# Side Chains at the Surface of a MarR-Family Regulator

The target is a MarR family winged helix-turn-helix transcriptional regulator from Paenibacillus.

Target sequence: MAIDQEILEVSNMFRLLMKKASQDWNRGACKMNLTFPQFQILYSLNSRGSLKVSELADTLNLTSAAITGLTDKLCSQNYAERERATDDRRVVYVSITEEGVNAIDAVKETYRAMIERLFDQLSKEDIQHLRRIFAQMLVNIDN

Starting design, an antibody Fv with heavy chain HC and light chain LC, each numbered sequentially: VH: QVQLQQSGAELVKPGASVKLSCKASGYDFTRYGMNWVRQRPEQGLEWIGWIFPYNGRTQYNEKFKGKATLTTDTSSSTAYMQLSRLTSEDSAVYFCARARARHVLDYWGQGTLVTVSA VL: DIVMTQSPATLSVTPGDRVSLSCRASQSISNSLHWYQQKSHESPRLLIKYASQLVSGIPSRFSGSGSGSDFTLSINSVEPEDVGVYYCQNGKGFSTTFGAGTKLELK

Folding the sequences together gives this model.
């Protein structure tokens, strides 16, 4: 079955959009030395409190090894702190520091500005359509 | 070994100002926030504010804005709190405390007694 | 402002008792709840961080539980040196608040 030309165009636009958004993040957040996954970790810690490495892995859909590498970087920047549980040495907790909160506050404006540019000139109706469409696509990909 | 050594007791008159110090040792002073906590006689703990020594950023409890001013001297690893326009209600023990993570106060100074008396 | 409510205000115990101290937050603070002990004429000491994480050097008879808005500090067998005031603290957000404290005393 041949794929519809319109679907191919939209698919290519989606891939390009994701690539450009990632590049835009990297340019805007480089002063704080935060990649987007690192920002997601700090954001999760700020909103949810102290989390296990395994919980962060689940949240970001990454391996525990990847989370360990990302949190190593965050700890070296003093944005996060990692500590083994006193009552179970197999459990490692990660917590945000005061410097980490300052870092995500500084980067939040970069993120907000990027989002505003992305959705600029879209109507309220356009946004509601995108929300409906993305929700359906997420259901489709999980099946 | 982490230590927070606070300045000695103060006896002052109403309307005066006092500047309390908290000297840190045993860790990198610039990497941890310094908090200040008040405890009035037979009362609980009241958070006053914090300062991050690396960049001087502060946050205050609204109750203490205009009353307390937090500063640091990174060359001497010392945090300061100035209390202004003192009244008898400011008579209390004042603690400095280091934050390991945000608001997790893992090491405390011995406290400084401030007595405001006519 | 998040209000932290501790109960009871005073708890009289006999050594060996199992006790529980309650702390309620006026809104959800996830697991960002910390417990401190203050003995007479001493500085506060951090006991439990993030609701349930026992601090190194604190006796294992202390434990914490809860999440969201309801939290408990437990001592499974009180010892005479545990006499003092116990404070919970909201650690979420830019500012922090303490509960009024629970005084633990011997009968």
């Amino acid at each position: 079955m041949a794929i519809d030309q319109e679907i191919l165009e939209v698919s290519n636009m989606f891939r390009l959009l994701m690539k450009k958004a990632s590049q835009d993040w990297n340019r805007g957040a480089c002063k704080m030395n935060l990649t987007f996954p690192q920002f997601q970790i700090l954001y999760s810690l700020n909103s949810r409190g102290s989390l296990k490495v395994s919980e962060l892995a689940d949240t970001l859909n990454l391996t525990s090894a990847a989370i360990t590498g990302l949190t190593d970087k965050l700890c070296s920047q003093n944005y996060a702190e990692r500590e083994r549980a006193t009552d179970d040495r197999r459990v490692v907790y990660v917590s945000i520091t005061e410097e980490g909160v300052n870092a995500i506050d500084a980067v939040k404006e970069t993120y907000r500005a990027m989002i505003e540019r992305l959705f600029d000139q879209l109507s309220k109706e356009d946004i509601q359509h995108l929300r409906r469409i993305f929700a359906q696509m997420l259901v489709n990909i999980d099946n | 070994q982490v230590q927070l050594q606070q300045s000695g007791a103060e006896l002052v008159k109403p309307g005066a100002s006092v500047k309390l110090s908290c000297k840190a040792s045993g860790y990198d002073f610039t990497r941890y926030g310094m908090n200040w906590v008040r405890q009035r006689p037979e009362q609980g703990l009241e958070w006053i504010g914090w300062i991050f020594p690396y960049n001087g950023r502060t946050q205050y409890n609204e109750k203490f804005k205009g009353k307390a001013t937090l500063t640091t001297d990174t060359s001497s690893s010392t945090a300061y709190m100035q209390l202004s326009r003192l009244t008898s209600e400011d008579s209390a023990v004042y603690f400095c405390a280091r934050a390991r993570a945000r608001h997790v106060l893992d090491y405390w100074g011995q406290g400084t007694l401030v007595t405001v008396s006519a | 402002d998040i209000v932290m409510t501790q109960s009871p205000a005073t708890l009289s115990v006999t050594p060996g008792d199992r006790v529980s101290l309650s702390c309620r937050a006026s809104q959800s603070i996830s697991n960002s709840l910390h417990w401190y002990q203050q003995k007479s004429h001493e500085s506060p000491r951090l006991l439990i961080k993030y609701a349930s994480q026992l601090v190194s050097g604190i006796p294992s008879r202390f434990s914490g539980s809860g999440s969201g808005s309801d939290f408990t500090l437990s001592i499974n067998s009180v010892e005479p040196e545990d006499v003092g005031v116990y404070y919970c603290q909201n650690g979420k957000g830019f500012s922090t608040t303490f509960g009024a404290g629970t005084k633990l005393e011997l009968k």

Every verdict on binding below comes from a score predicted for the interface, and the structures are modelled too; nothing here is measured.

## LC N31H

Q: The starting design is the first incumbent. In its first light-chain loop, CDR-L1, the side chain of LC N31 hydrogen-bonds to the backbone of target S50. H takes its place. Is N31H harmful or helpful to the complex with the target?

A: Harmful, by a wide margin, in the prediction. The incumbent stays. The model finds no trustworthy placement for this design, so there are no new contacts to read. Histidine is bulkier than asparagine, and that may be what this spot refuses.

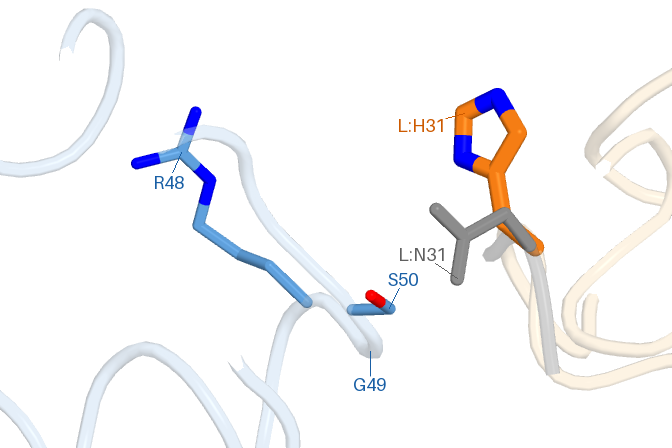
LC N31H laid onto the earlier design's pose, with the old side chain in gray, the new one in orange and target R48, G49 and S50 in blue. The close-ups each come from a single predicted structure, whose polar contacts are dashed; the text follows the consensus of the predictions, so the two can differ.

## LC Q53T

Q: LC Q53, in CDR-L2, hydrogen-bonds to target S50 and packs against target Y93. The replacement is T. Characterise the binding outcome of Q53T.

A: Impaired binding is predicted, and the drop is large. The incumbent is kept. Again the modelled pose can't be relied on. Threonine is shorter than glutamine, so it probably can't serve both S50 and Y93.

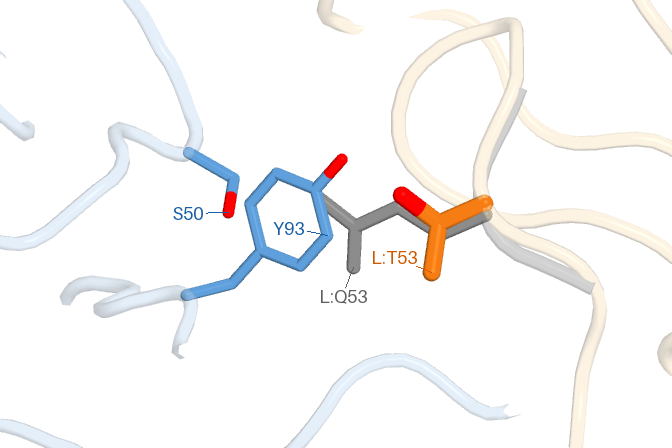
LC Q53T laid onto the earlier design's pose, with target S50 and Y93.

## LC Q53T with LC G91A

Q: The same Q53 replacement returns, now paired with G91A in CDR-L3. Q53 still touches target S50 and Y93 in the incumbent, while G91 has no steady contact with the target. Quick sanity check on the pair: gain, loss, or wash?

A: A large predicted loss, so the incumbent holds. No dependable pose emerges. Q53T alone is already predicted to do great damage, so this design says little about G91A.

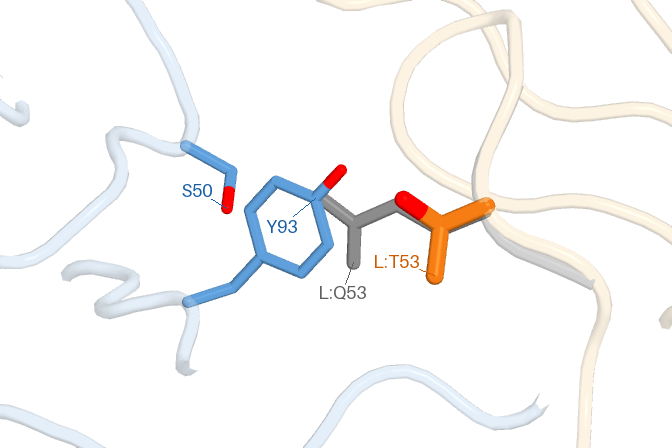
LC Q53T laid onto the earlier design's pose, with target S50 and Y93.

## HC Y32E

Q: HC Y32 sits in CDR-H1, where it only grazes target E81. The replacement is E. Is Y32E harmful or helpful to the complex with the target?

A: Harmful, and strongly so, as predicted. The incumbent is unchanged, and the model offers no confident placement. The likely reason is charge: this puts a negative side chain near a target residue that is itself negative.

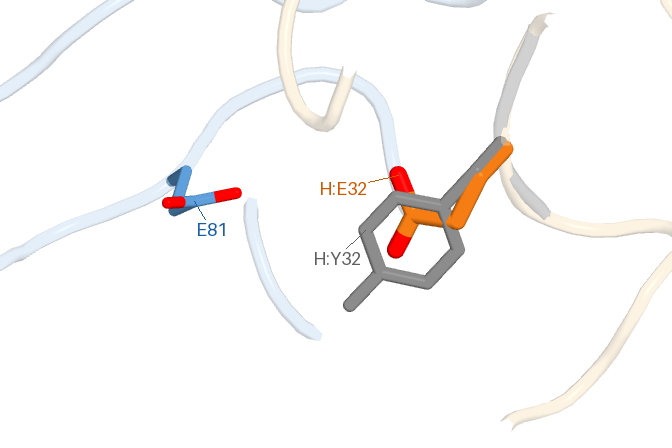
HC Y32E laid onto the earlier design's pose, with target E81.

## LC L54G

Q: LC L54, in CDR-L2, uses its backbone to hydrogen-bond to target T86. G removes the side chain altogether. Characterise the binding outcome of L54G.

A: Essentially unchanged binding is predicted, and the incumbent stays. G54 now makes only slight contact with T86. The leucine side chain had no listed contact of its own, so it was probably adding little.

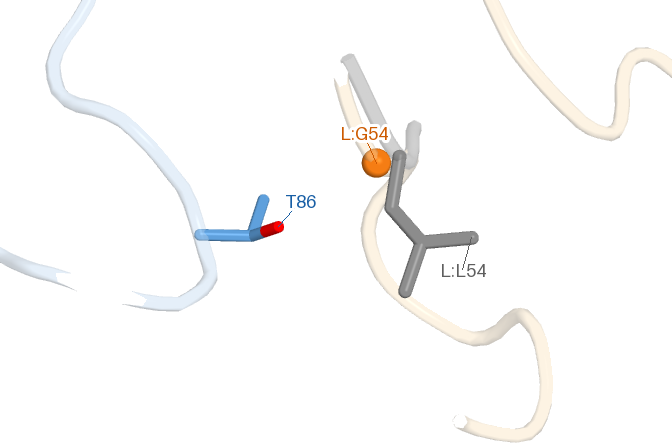
LC L54G, with target T86.

## HC F52H with LC Q53W and LC S56Y

Q: Three replacements arrive together. HC F52, in CDR-H2, packs against target E99; LC Q53 bonds to S50 and packs against Y93; LC S56, also in CDR-L2, lightly touches T86. Gain, loss, or wash?

A: Loss, and a large one, in the prediction. The incumbent survives, and the new contacts can't be read because the pose is unreliable. Histidine is more polar than phenylalanine, and both tryptophan and tyrosine are bulkier than what they replace. Any of these changes could hurt, and this design can't separate them.

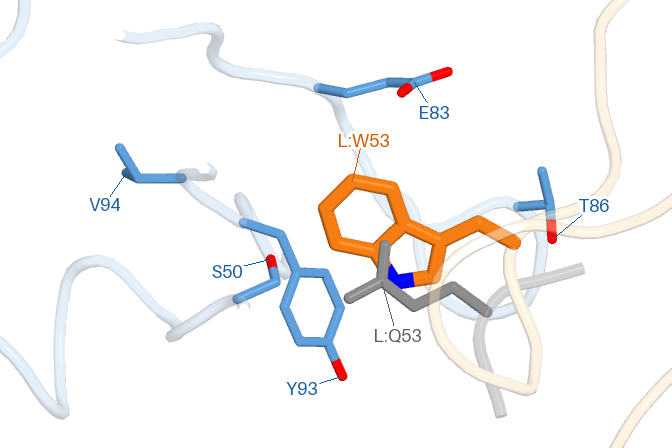
LC Q53W laid among target S50, E83, T86, Y93 and V94.

## HC H103F with LC L54H

Q: HC H103, in CDR-H3, just touches target E98. LC L54 still makes its backbone hydrogen bond to T86. Are H103F and L54H, taken together, harmful or helpful to the complex with the target?

A: Helpful, by prediction, and this design becomes the incumbent. LC H54 keeps the backbone bond to T86, adds a side-chain bond to the same residue and packs against D87. HC F103 has no steady contact. Elsewhere, the HC A101 backbone bonds to E81 and LC F94 packs against E98, while LC K92 loses its bond to the S47 backbone. Histidine can hydrogen-bond where leucine can't, which may be part of the gain, but the two replacements are not tested apart.

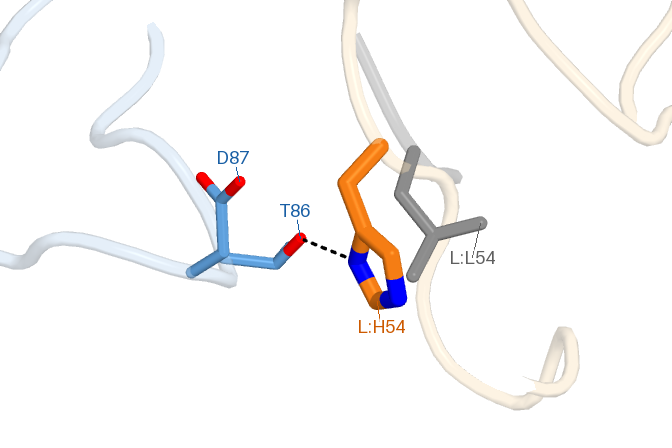
LC L54H, with target T86 and D87.

## HC Y32H

Q: In the new incumbent, HC Y32 has no steady contact with the target. The replacement is H. Characterise the binding outcome of Y32H.

A: Improved binding is predicted, and this design is the next incumbent. H32 itself only brushes target E81. The larger changes are nearby: the HC R31 side chain bonds to the backbone of C75 and packs against N78, and HC N55 bonds to E99. In exchange, HC A101 lets go of E81 and LC H54 loses its backbone bond to T86. Histidine can carry positive charge, which may suit the acidic E81, though so slight a touch doesn't fully explain the result.

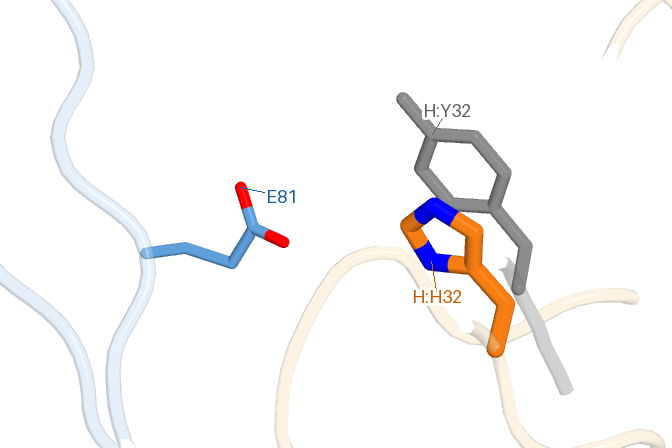
HC Y32H, with target E81.

## HC F52S with HC F103W

Q: HC F52 now packs against target N78 and E99, and HC F103 lightly touches E98. S replaces the first and W the second. Gain, loss, or wash?

A: A large loss is predicted, and the incumbent remains. The complex isn't modelled with confidence. Serine is small and polar, so it gives up the broad aromatic surface of F52. That is a plausible cause, but F103W may share the blame.

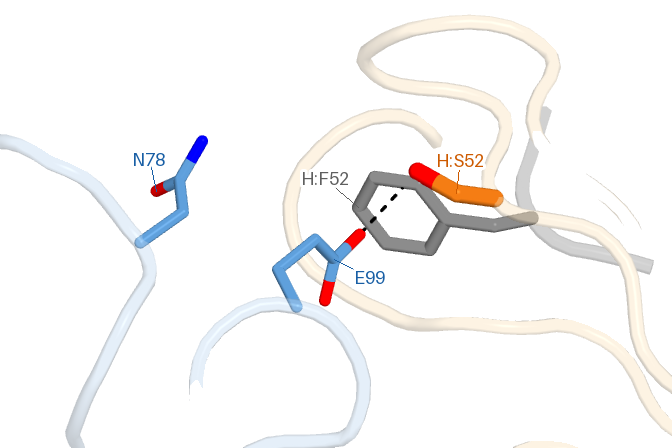
HC F52S laid near target N78 and E99.

## HC F103I

Q: HC F103 is replaced alone, by I. In the incumbent its only contact is a light one with target E98. Is F103I harmful or helpful to the complex with the target?

A: Harmful, according to the prediction, though less severely than the large losses above. The incumbent stays. I103 touches E98 just as lightly, so the direct contact explains nothing. The losses are elsewhere: HC R31 drops both C75 and N78, and HC R100 loses its salt bridge with E83, while HC A101 regains a backbone bond to E81. Isoleucine lacks an aromatic ring, which may matter to the neighbouring binder residues.

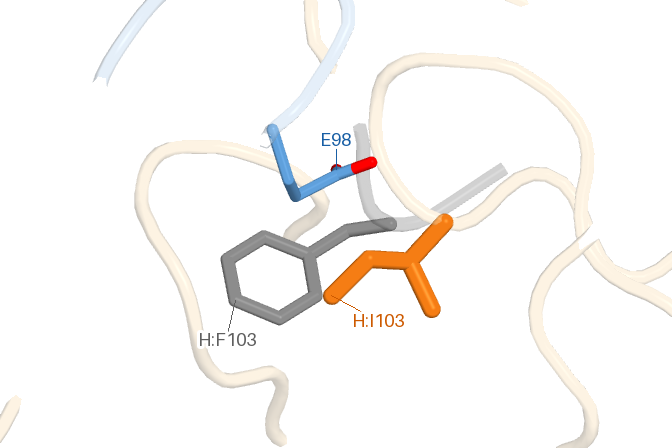
HC F103I, with target E98.

## HC Y54K with LC Y50S and LC Q53R

Q: HC Y54, in CDR-H2, has no steady target contact. LC Y50, in CDR-L2, packs against target S50 and S95, and LC Q53 bonds to S50 and packs against Y93. Characterise the binding outcome of the three replacements together.

A: Improved binding is predicted, and the design takes over as incumbent. LC R53 keeps both of glutamine's contacts and adds a salt bridge with target E83. HC K54 brushes N78, and LC S50 touches target S50 only lightly. LC H54 recovers its backbone bond to T86, while HC R31 no longer packs against N78. Arginine's positive charge suits E83 and may contribute, but the gain belongs to the set.

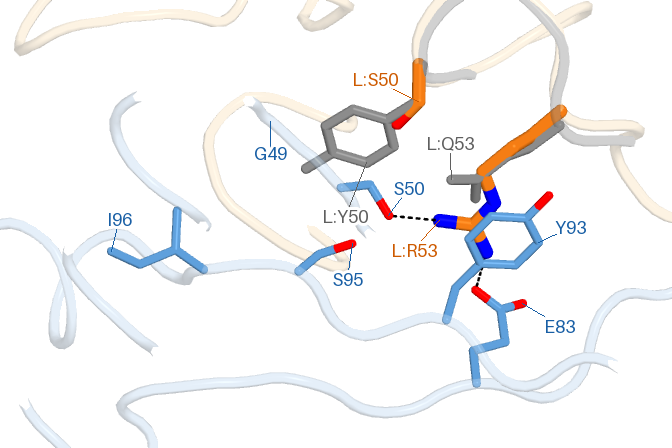
LC Q53R and LC Y50S, with target G49, S50, E83, Y93, S95 and I96.

## HC A99I with LC F94N

Q: HC A99, in CDR-H3, lightly touches target E98. LC F94, in CDR-L3, packs against V101 and D105. Quick check on A99I plus F94N: gain, loss, or wash?

A: Loss, predicted to be large, so the incumbent stands. LC N94 packs against E98 and V101 and bonds to N102, while HC I99 still only brushes E98. HC A101 also gains contacts with E81 and S95. Against that, HC R100 loses its salt bridge with E83, and HC R102 loses its bonds to N46. Those lost arginine contacts may outweigh the new ones; which replacement is responsible stays open.

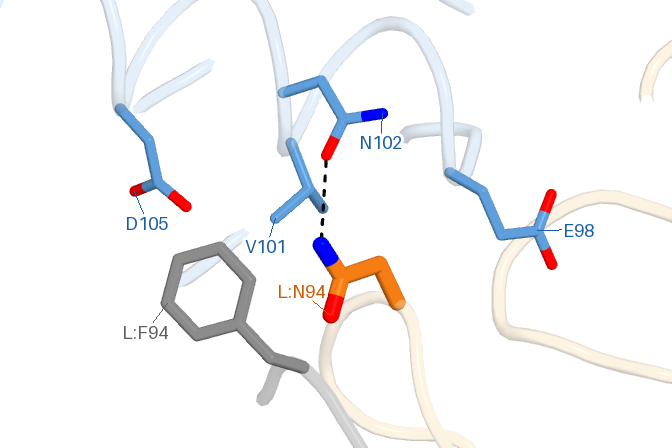
LC F94N, with target E98, V101, N102 and D105.

## HC F52M with HC R57K and LC N31D

Q: HC F52 packs against target N78 and E99. HC R57, also in CDR-H2, forms a salt bridge with E99 and packs against N102. LC N31 packs against G49 and bonds to the S50 backbone. Are F52M, R57K and N31D together harmful or helpful to the complex with the target?

A: Harmful, with a large predicted drop, and the incumbent is retained. HC M52 and HC K57 make only faint contacts. LC D31 keeps the S50 backbone bond and adds one to the S50 side chain, but no longer packs against G49. HC A101 gains contacts with E81 and T97, while HC R31 loses C75 and HC R102 loses N46. Lysine keeps arginine's charge yet not its salt bridge here, so charge alone may not be enough. No single replacement can be blamed.

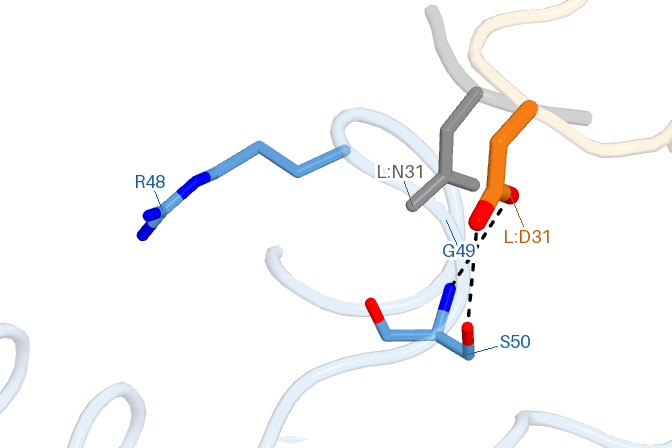
LC N31D, with target R48, G49 and S50.

## LC F94L

Q: LC F94 packs against target V101 and D105. This time L replaces it, with nothing else altered. Characterise the binding outcome of F94L.

A: Roughly unchanged binding is predicted, and the incumbent stays. L94 only skims V101 and D105, while HC R57 gains a hydrogen bond to N102. Leucine is still hydrophobic, which may be sufficient here.

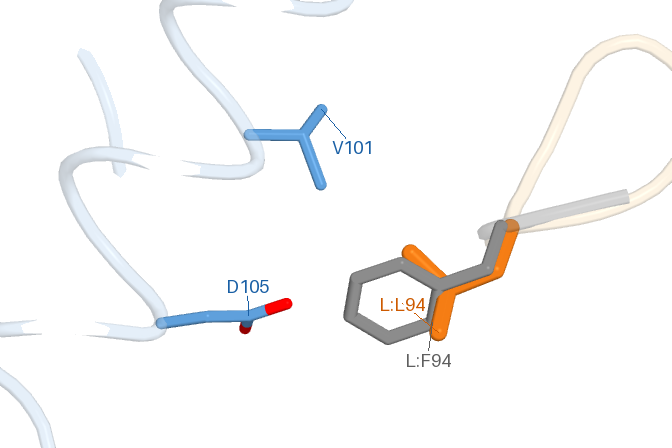
LC F94L, with target V101 and D105.

## HC R31D with HC F52T and LC F94L

Q: The HC R31 side chain bonds to the backbone of target C75, HC F52 packs against N78 and E99, and LC F94 packs against V101 and D105. D, T and L replace them. Gain, loss, or wash?

A: A large predicted loss, and the incumbent is not displaced. No pose can be trusted. F94L alone is predicted to be nearly neutral, so suspicion falls on the HC pair. R31D reverses a charge and F52T removes an aromatic ring, but their shares can't be told apart.

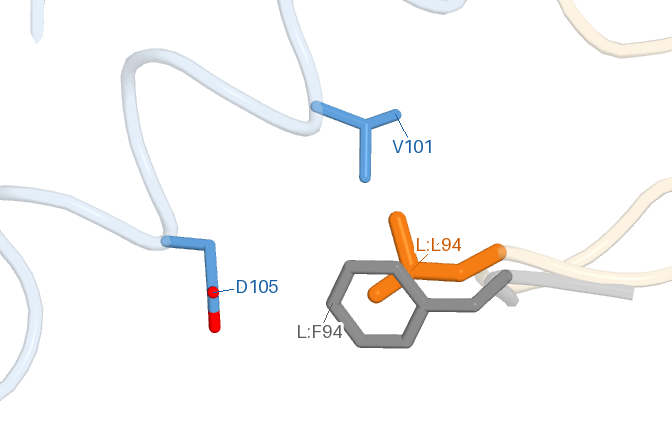
LC F94L laid onto the earlier design's pose, with target V101 and D105.

## The Best Design

The best design is the one that introduced HC Y54K, LC Y50S and LC Q53R. It also carries HC Y32H, HC H103F and LC L54H, and is predicted to bind far better than the start.

Final design: VH: QVQLQQSGAELVKPGASVKLSCKASGYDFTRHGMNWVRQRPEQGLEWIGWIFPKNGRTQYNEKFKGKATLTTDTSSSTAYMQLSRLTSEDSAVYFCARARARFVLDYWGQGTLVTVSA VL: DIVMTQSPATLSVTPGDRVSLSCRASQSISNSLHWYQQKSHESPRLLIKSASRHVSGIPSRFSGSGSGSDFTLSINSVEPEDVGVYYCQNGKGFSTTFGAGTKLELK

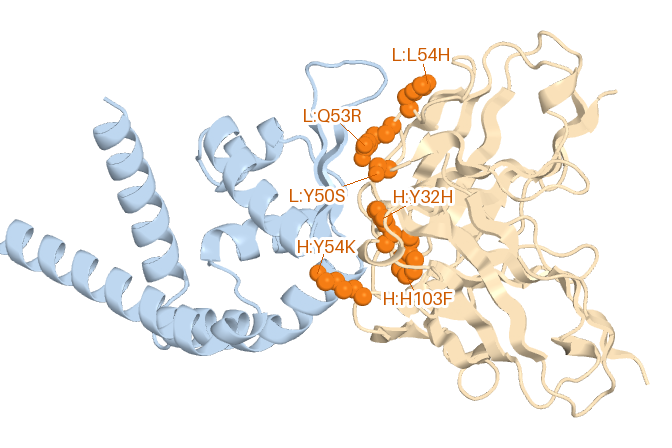
The whole final complex, with the target in pale blue, the binder in pale orange and the side chains that differ from the start as orange spheres.

## What This Target Wants from a Binder

The predictions favor positive side chains facing the target's acidic residues. In the final model, HC R100 pairs with E81 and E83, HC R57 with E99, and LC K49 and LC R53 with E83. HC R102 adds contacts with N46, I96, T97 and V101. R100, R102 and K49 were never replaced, so their importance is read from contacts alone.

At HC 32, histidine is favored and glutamate strongly disfavored, each tested alone. An acid near E81 is best avoided.

HC 52 appears to want phenylalanine. H, S, M and T all came with large predicted losses, but always alongside other replacements. HC 103 favors F over I; W was tried only in company.

On the light chain, position 53 wants a side chain long enough to reach S50 and Y93, preferably a positive one. Threonine fails there even alone. Asparagine is the safest choice at 31: H fails alone, and D was tried only within a losing set. Position 54 tolerates glycine, while histidine offers T86 and D87 more to hold, though its benefit was never isolated. Position 94 accepts F or L; polar N appeared only in a losing pair.